# Fitting a nanobody to a TPR domain protein

A methionine sits in a loop between two helices of the target, offering a flexible, hydrophobic side chain next to several polar ones. The target is an IFT80/172/WDR35 TPR domain-containing protein from Leptocylindrus danicus, possibly just one domain of it. All structures here are modeled, so every effect on binding is a prediction, not a measurement.

Target sequence: MLYKKCDPEQAISILLQAKPPLIYRAIKVNIRLHRWEKALELAVKSAKSAKESFICVVLWYRQKFLDAQMKTIAEDDSRNFRTYFEKFPSIDEQHVRLLRENARVQENR

Starting nanobody: QVQLQESGGGLVQAGGSLRLSCAASGNTFNINAMGWYRQAPGKEREFVASIYKDGNADYADSVKGRFTISRDNAKNTVYLQMNSLKPEDTAVYYCAVLARRGGSMFYKDRYWGQGTQVTVSS

Co-folded model of the target and the binder:
């Protein structure tokens, strides 16, 4: 009956040790906690063979968060994200929705 | 360039209400967020509330449940309904808009109004 939440690091470790690893879910834990650098780090490490779909998801969620706070990029000192703005100059919301849904289906099996 | 015109400030007793308005004009096509900041004497300007063009709103913890933000997209106008006002709400309230630079989702400019004084007396 009683379910206790794991701390974030334990939850992420459990997800990454799954077979196969639940990488998208681990990224989403960091997104929900607004831990943008850690979310990006996982997305970058998982972006083998130049498929960078999880990077786009992290960028999109972070930008929505900044917009909700009315913040410009100049008020955010996260330089690691700026290197991806020119690589992904325009992120299509519809494409991100498809990436999210595909990841959820693959990891919910 | 975006120009902002605030109205609705004034003096009100604690527990009272005020409604602020801010109309945006100029190059308004790329406005995606509108909102309010406030600055009390001797303090830094702080976020109060914002509203995205789809109607999704966000609030500072100090005003949740008392303030309501809304917008009329056809008029490019944002409103702040302030209820249950406290002396701590006394500040100059600044309208702000966030507009995309050249359609980029990353590079945006924030434009400020000139501010309207809200004074809440005990």
């Amino acid at each position: 009956m009683l379910y206790k939440k794991c701390d974030p690091e334990q939850a992420i470790s459990i997800l990454l040790q799954a077979k196969p690893p639940l990488i998208y879910r681990a990224i989403k834990v960091n997104i929900r906690l607004h831990r943008w650098e850690k979310a990006l780090e996982l997305a970058v490490k998982s972006a083998k063979s130049a498929k960078e779909s999880f990077i786009c998801v992290v960028l999109w969620y972070r930008q929505k968060f900044l917009d909700a706070q009315m913040k410009t990029i100049a008020e955010d000192d996260s330089r690691n994200f700026r290197t991806y703005f020119e690589k992904f100059p325009s992120i299509d919301e519809q494409h991100v929705r498809l990436l999210r849904e595909n990841a959820r289906v693959q990891e919910n099996r | 360039q975006v120009q902002l015109q605030e109205s609705g400030g004034g003096l009100v007793q604690a527990g009272g209400s005020l409604r602020l308005s801010c109309a945006a004009s100029g190059n308004t096509f790329n406005i995606n967020a509108m909102g309010w900041y406030r600055q009390a004497p001797g303090k830094e300007r702080e976020f109060v509330a914002s509203i995205y063009k789809d109607g999704n709103a966000d609030y500072a913890d100090s005003v949740k449940g008392r303030f309501t933000i809304s917008r009329d997209n056809a008029k490019n106008t944002v409103y702040l309904q302030m209820n249950s006002l406290k002396p701590e709400d006394t500040a100059v309230y600044y309208c702000a808009v966030l507009a995309r630079r050249g359609g980029s989702m990353f590079y945006k400019d924030r434009y400020w109004g000139q501010g309207t004084q809200v004074t809440v007396s005990s």

Numbering runs sequentially along each chain, not by an antibody scheme. The methionine is the target's Met70, and CDR1 to CDR3 are the nanobody's variable loops. Each variant is built from the best design so far and compared with it.

## 1. Met105→Leu

Q: What does Met105→Leu, in the nanobody's CDR3, do?

A: Computed binding goes down, so Met105 stays. The methionine lies against the target's Trp60, Gln63 and Ile91, while the leucine variant cannot be placed reliably. Leucine is also hydrophobic, but its shorter, branched shape may suit this surface less well.

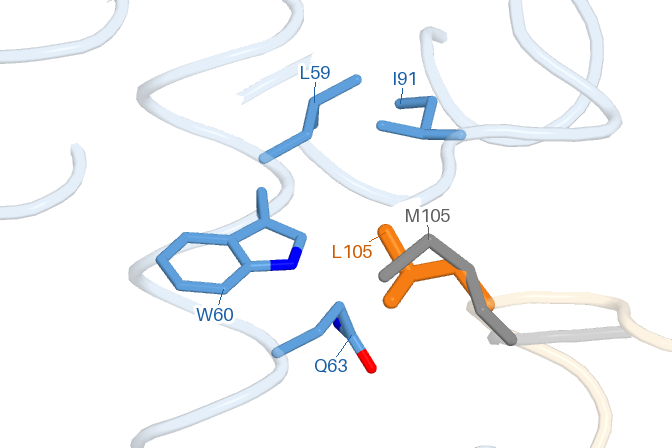
Met105→Leu near Trp60, Gln63 and Ile91, with the old side chain gray, the new one orange and target residues blue. Throughout, dashed lines are the polar contacts of just the one model drawn; the text goes by what most predictions agree on, which may be fewer bonds.

## 2. Tyr107→His

Q: How does Tyr107→His, also in CDR3, compare?

A: Predicted affinity is about unchanged, and the tyrosine is retained. Tyr107 rests on the target's Ile73 and Phe85, whereas histidine keeps only the Ile73 contact. A smaller aromatic ring seems sufficient here.

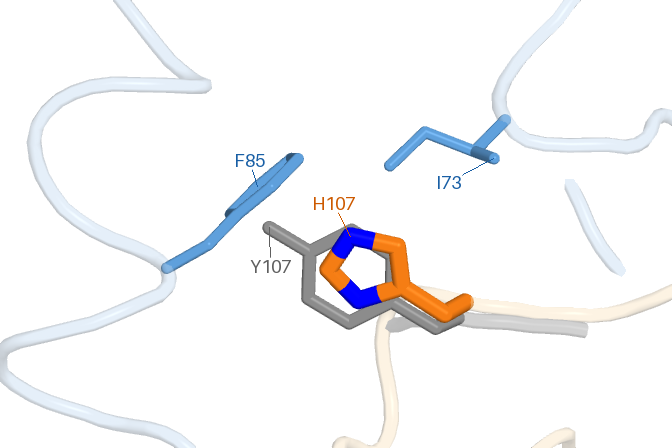
Tyr107→His beside the target's Ile73 and Phe85.

## 3. Leu98→Trp

Q: What follows from Leu98→Trp in CDR3?

A: Computed binding goes down sharply, and Leu98 stays. Leucine fits against the target's Asp67 and Met70, but tryptophan yields no dependable model of the complex. Its broad double ring is probably too bulky for that space.

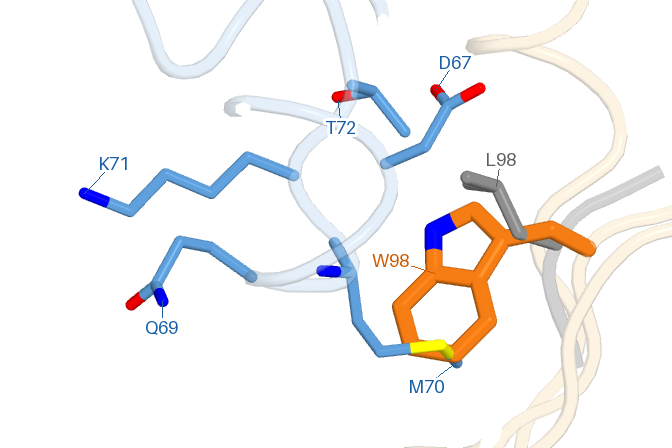
Leu98→Trp, laid onto the earlier pose, near the target's Asp67 and Met70.

## 4. Leu98→Lys and Lys108→Asn

Q: How do Leu98→Lys and Lys108→Asn, both in CDR3, fare together?

A: The pair is expected to hurt greatly and is dropped. Lys108 forms a salt bridge, a pairing of opposite charges, with the target's Asp67. Neutral asparagine cannot do that, and Lys98 brings charge toward hydrophobic Met70. The variant's position is uncertain, and either replacement could be responsible.

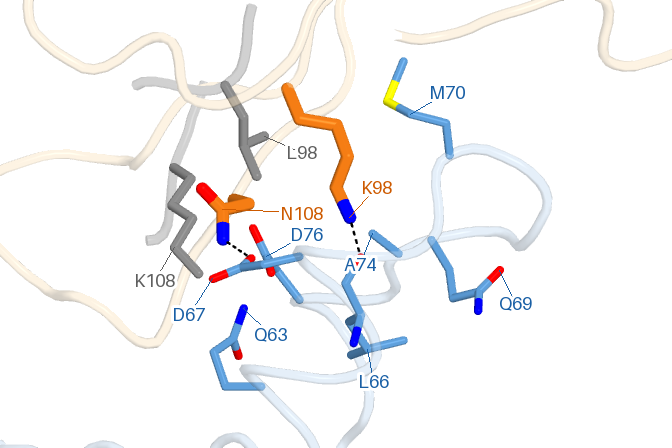
Leu98→Lys and Lys108→Asn with the target's Gln63, Asp67 and Met70.

## 5. Leu98→Phe and Asp109→Asn

Q: What about Leu98→Phe with Asp109→Asn, again in CDR3?

A: Predicted affinity decreases steeply, so neither is kept. Asp109 only grazes the target's Thr72, while Leu98 is in close contact with Asp67 and Met70. A rigid ring might crowd those two, but with two replacements and no trustworthy placement, the cause stays open.

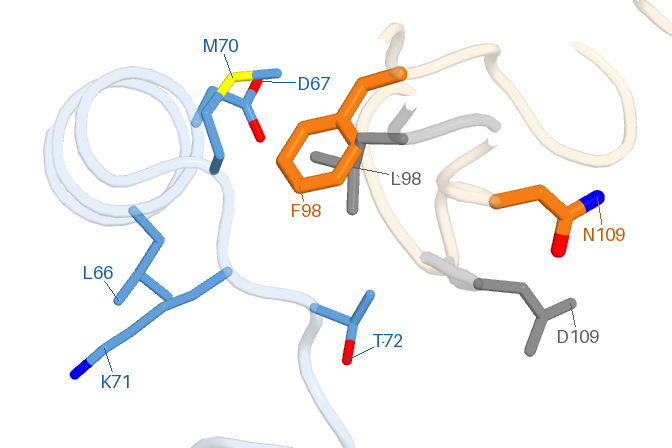
Leu98→Phe and Asp109→Asn near the target's Asp67, Met70 and Thr72.

## 6. Leu98→Asp and Arg110→Asp

Q: What is the effect of Leu98→Asp plus Arg110→Asp in CDR3?

A: Computed binding goes far down, and both are discarded. Arg110 hydrogen-bonds to the backbone of the target's Met70 and forms a salt bridge with Glu75. The variant, which finds no convincing fit, would put negative charges near both Asp67 and Glu75. Repulsion at either spot is plausible.

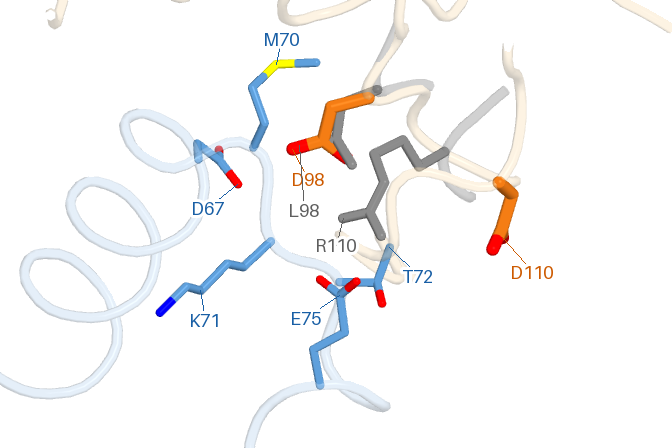
Leu98→Asp and Arg110→Asp, laid onto the earlier pose, near the target's Asp67, Met70 and Glu75.

## 7. Met105→Phe

Q: What does Met105→Phe do in CDR3?

A: Computed binding goes up, making this the best design so far. Phenylalanine meets the same target residues as methionine: Trp60, Gln63 and Ile91. The partners alone do not explain the gain, though a flat, rigid ring may cover them better than a flexible chain.

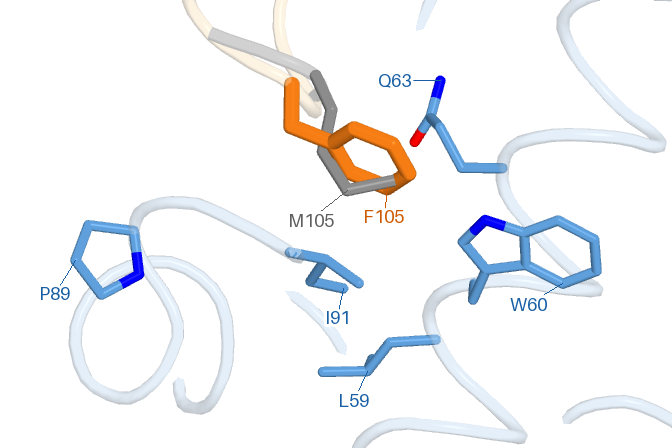
Met105→Phe beside the target's Trp60, Gln63 and Ile91.

## 8. Asn32→Ala and Leu98→Asn

Q: How does Asn32→Ala in CDR1 fare alongside Leu98→Asn in CDR3?

A: Predicted affinity decreases greatly, and both original residues stay. Asn32 just brushes the target's Asp67, and Leu98 covers Asp67 and Met70. No reliable arrangement emerges for the variant. A polar amide may be a poor partner for Met70, but the alanine's share cannot be separated.

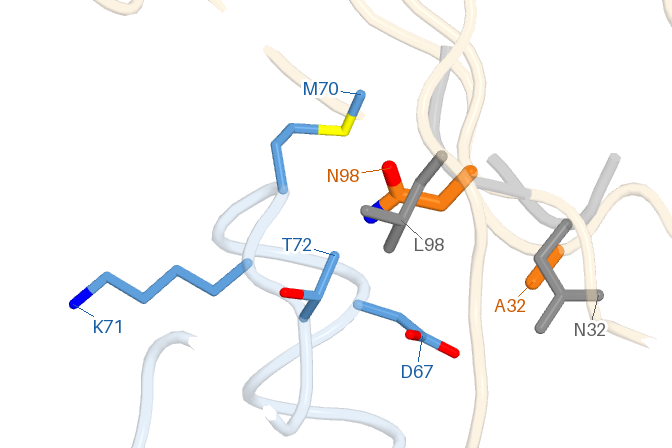
Asn32→Ala and Leu98→Asn near the target's Asp67 and Met70.

## 9. Ala33→Asn and Arg110→Lys

Q: What comes of Ala33→Asn in CDR1 with Arg110→Lys in CDR3?

A: Together they are expected to help, and both are carried forward. Alanine scarcely reaches the target's Asp67 and Met70, whereas asparagine presses against both and hydrogen-bonds to the Asp67 backbone. Lysine preserves arginine's Met70 backbone bond and Glu75 salt bridge, and adds contact with Thr72. Either replacement, or both, could supply the gain.

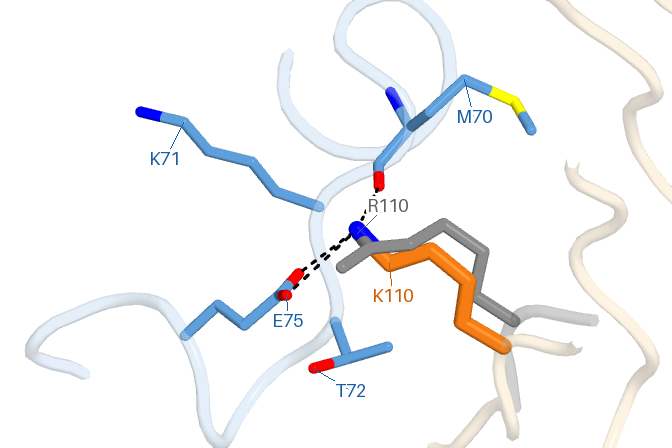
Arg110→Lys with the target's Met70, Thr72 and Glu75.

## 10. Phe106→Asn

Q: How does Phe106→Asn in CDR3 turn out?

A: Predicted affinity decreases, so Phe106 stays. Its ring lies among the target's Leu59, Gln63, Phe85 and Ile91, and its backbone hydrogen-bonds to Gln63. Asparagine keeps that bond and adds others to the Phe88 and Pro89 backbone, but stops packing against Leu59 and Gln63.

Elsewhere, the nanobody's Arg100 gains a salt bridge with the target's Glu93, and its Phe105 reaches Lys64 and Glu93. These additions apparently cannot make up for the missing ring.

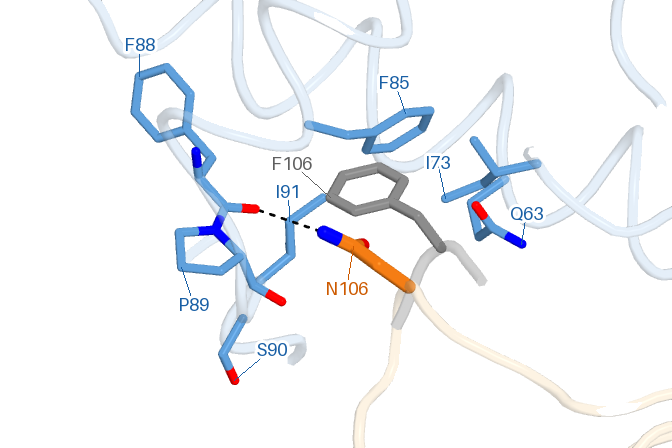
Phe106→Asn among the target's Gln63, Phe85, Phe88, Pro89 and Ile91.

## 11. Phe105→Val

Q: What happens with Phe105→Val in CDR3?

A: Computed binding goes down, and phenylalanine is retained. Valine loses the target's Trp60 and only skims Gln63, Pro89, Ser90 and Ile91. The backbone bond from neighboring Phe106 to Gln63 also disappears, suggesting that a side chain this short lets the loop shift.

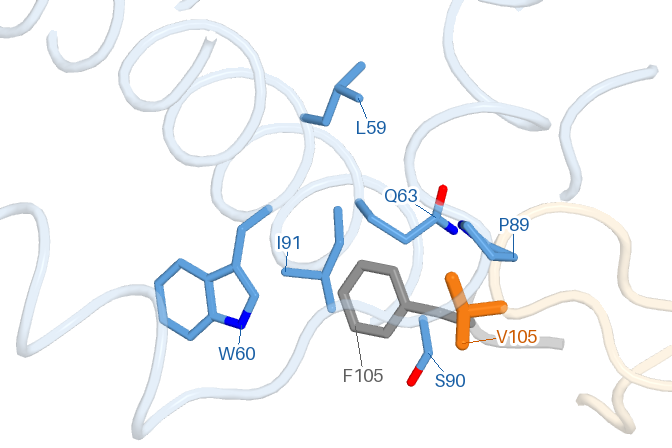
Phe105→Val near the target's Trp60, Gln63, Pro89 and Ile91.

## 12. Phe106→Tyr

Q: What happens with Phe106→Tyr in CDR3?

A: Predicted affinity increases, and this becomes the best design so far. Tyrosine keeps the contacts with the target's Gln63 and Phe85, including the bond to Gln63, and trades Leu59 and Ile91 for Phe88 and Pro89. It also hydrogen-bonds to the Phe88 backbone. Asparagine makes such a bond too, so the advantage probably lies in combining a ring with a polar tip.

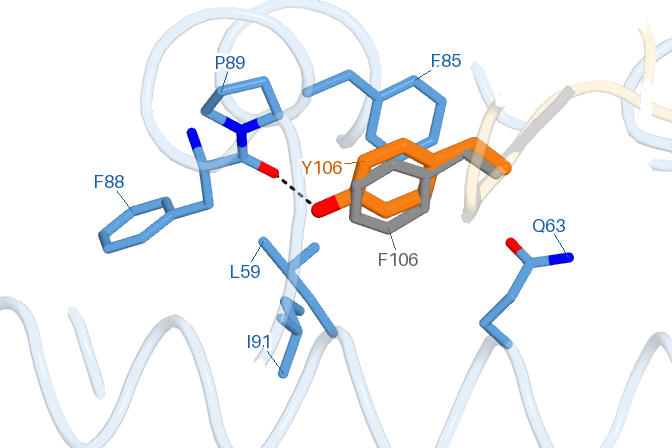
Phe106→Tyr among the target's Gln63, Phe85, Phe88 and Pro89.

## 13. Tyr107→Val

Q: How does the design respond to Tyr107→Val in CDR3?

A: This replacement is expected to hurt badly and is not kept. Tyrosine spans the target's Ile73 and Phe85, but with valine the complex cannot be modeled with confidence. Since histidine is tolerated earlier, the position seems to need a ring's shape or reach more than hydrophobicity alone.

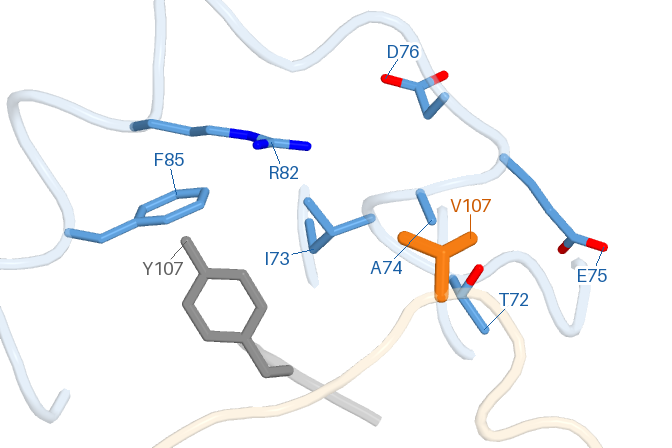
Tyr107→Val, laid onto the earlier pose, near the target's Ile73 and Phe85.

## 14. Gly35→Gln

Q: What is the result of Gly35→Gln in CDR1?

A: Computed binding goes down steeply, so Gly35 stays. Glycine sits at the very edge of contact with the target's Met70, and the glutamine variant has no dependable placement. Having no side chain, glycine probably leaves room that the methionine needs.

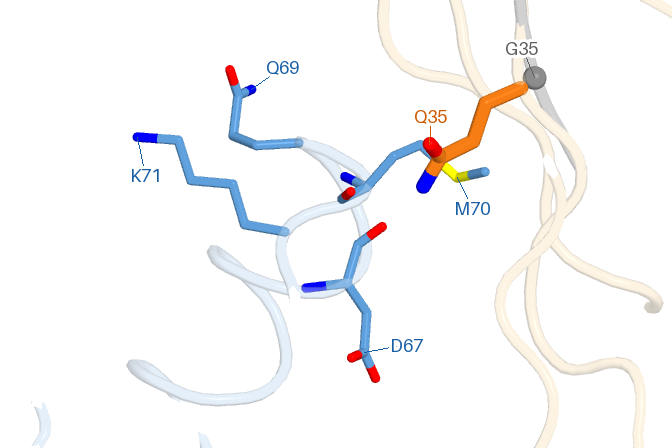
Gly35→Gln, laid onto the earlier pose, near the target's Gln69 and Met70.

## 15. Phe105→Ile

Q: How does Phe105→Ile in CDR3 compare?

A: Predicted affinity decreases, and Phe105 remains. Of the ring's three target partners, isoleucine lies against only Ile91. Its backbone gains a hydrogen bond to Gln63, but neighboring Tyr106 loses its own. Like leucine and valine, it may lack the reach to cover Trp60.

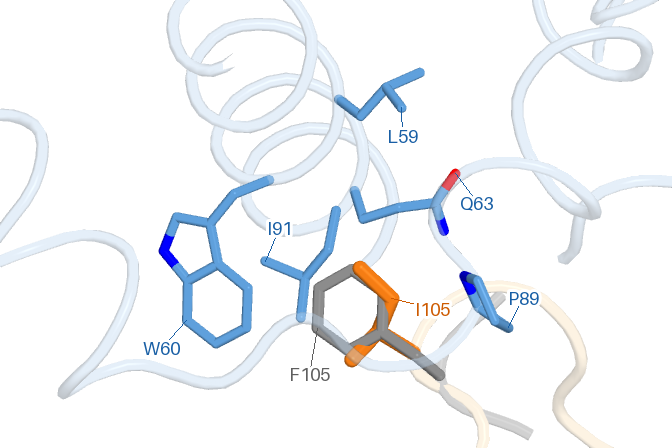
Phe105→Ile beside the target's Trp60, Gln63 and Ile91.

## 16. Leu98→Arg

Q: What does Leu98→Arg do on its own in CDR3?

A: Computed binding goes down by a wide margin, and leucine stays. Arginine could in principle pair with the target's Asp67, yet no credible complex results. The space beside Asp67 and Met70 seems to suit a compact, nonpolar side chain better than a long, charged one.

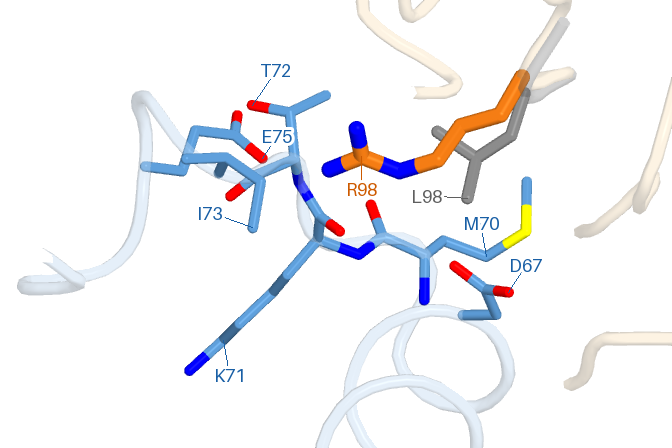
Leu98→Arg, laid onto the earlier pose, near the target's Asp67 and Met70.

## 17. Ser50→Gly

Q: What follows from Ser50→Gly in CDR2?

A: Predicted affinity decreases sharply, so Ser50 stays. Serine hydrogen-bonds to the backbone of the target's Ala68 and sits against Met70. Glycine has no side chain for either role and adds flexibility, which may be why the variant cannot be positioned reliably.

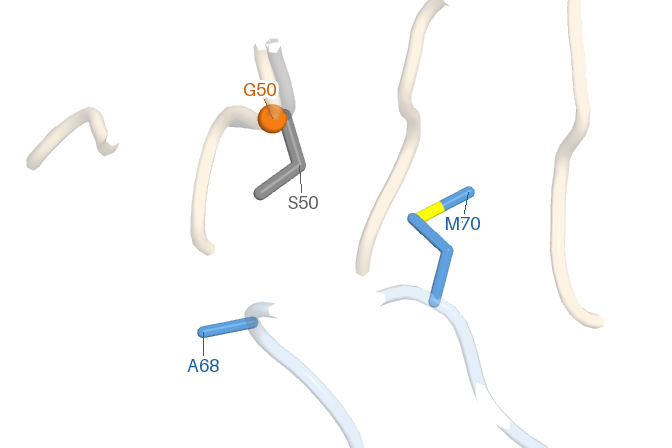
Ser50→Gly, laid onto the earlier pose, beside the target's Ala68 and Met70.

## What the predictions favor

The best design overall is variant 12, carrying Ala33→Asn, Met105→Phe, Phe106→Tyr and Arg110→Lys. Its predicted affinity is far above the starting design's, and its interface is modeled with confidence.

Final nanobody: QVQLQESGGGLVQAGGSLRLSCAASGNTFNINNMGWYRQAPGKEREFVASIYKDGNADYADSVKGRFTISRDNAKNTVYLQMNSLKPEDTAVYYCAVLARRGGSFYYKDKYWGQGTQVTVSS

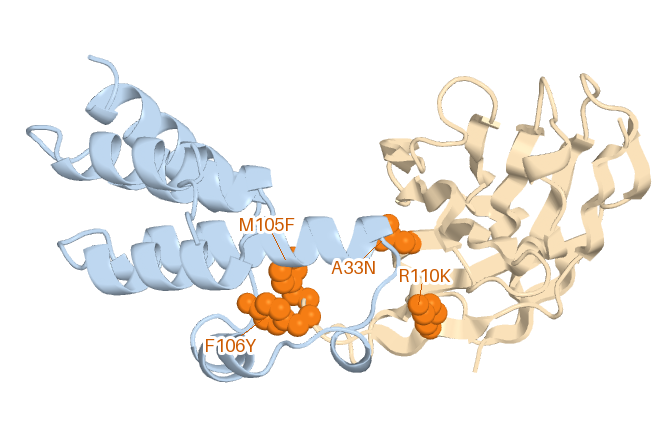
The final complex, with the target pale blue, the nanobody pale orange and the side chains that differ from the start as orange spheres.

Around the target's Met70, the predictions favor a close fit: leucine at nanobody position 98, serine at 50 and room left by glycine at 35. The nanobody's Asn33, Tyr37, Ser50 and Lys110 hydrogen-bond to the target backbone from Asp67 to Met70, while its Phe47 and Asp58 contact Gln69. Positive side chains at 108 and 110 complement the target's Asp67 and Glu75, though neither charge is tested alone.

On the neighboring surface, the predictions favor three rings in CDR3. These are phenylalanine at 105 against the target's Trp60 and Ile91, tyrosine at 106 against Phe85 and bonded to the Phe88 backbone, and tyrosine or histidine at 107 against Ile73. They disfavor branched aliphatic side chains at 105, asparagine at 106, valine at 107, and anything that crowds Met70 or strips away the contacts around it.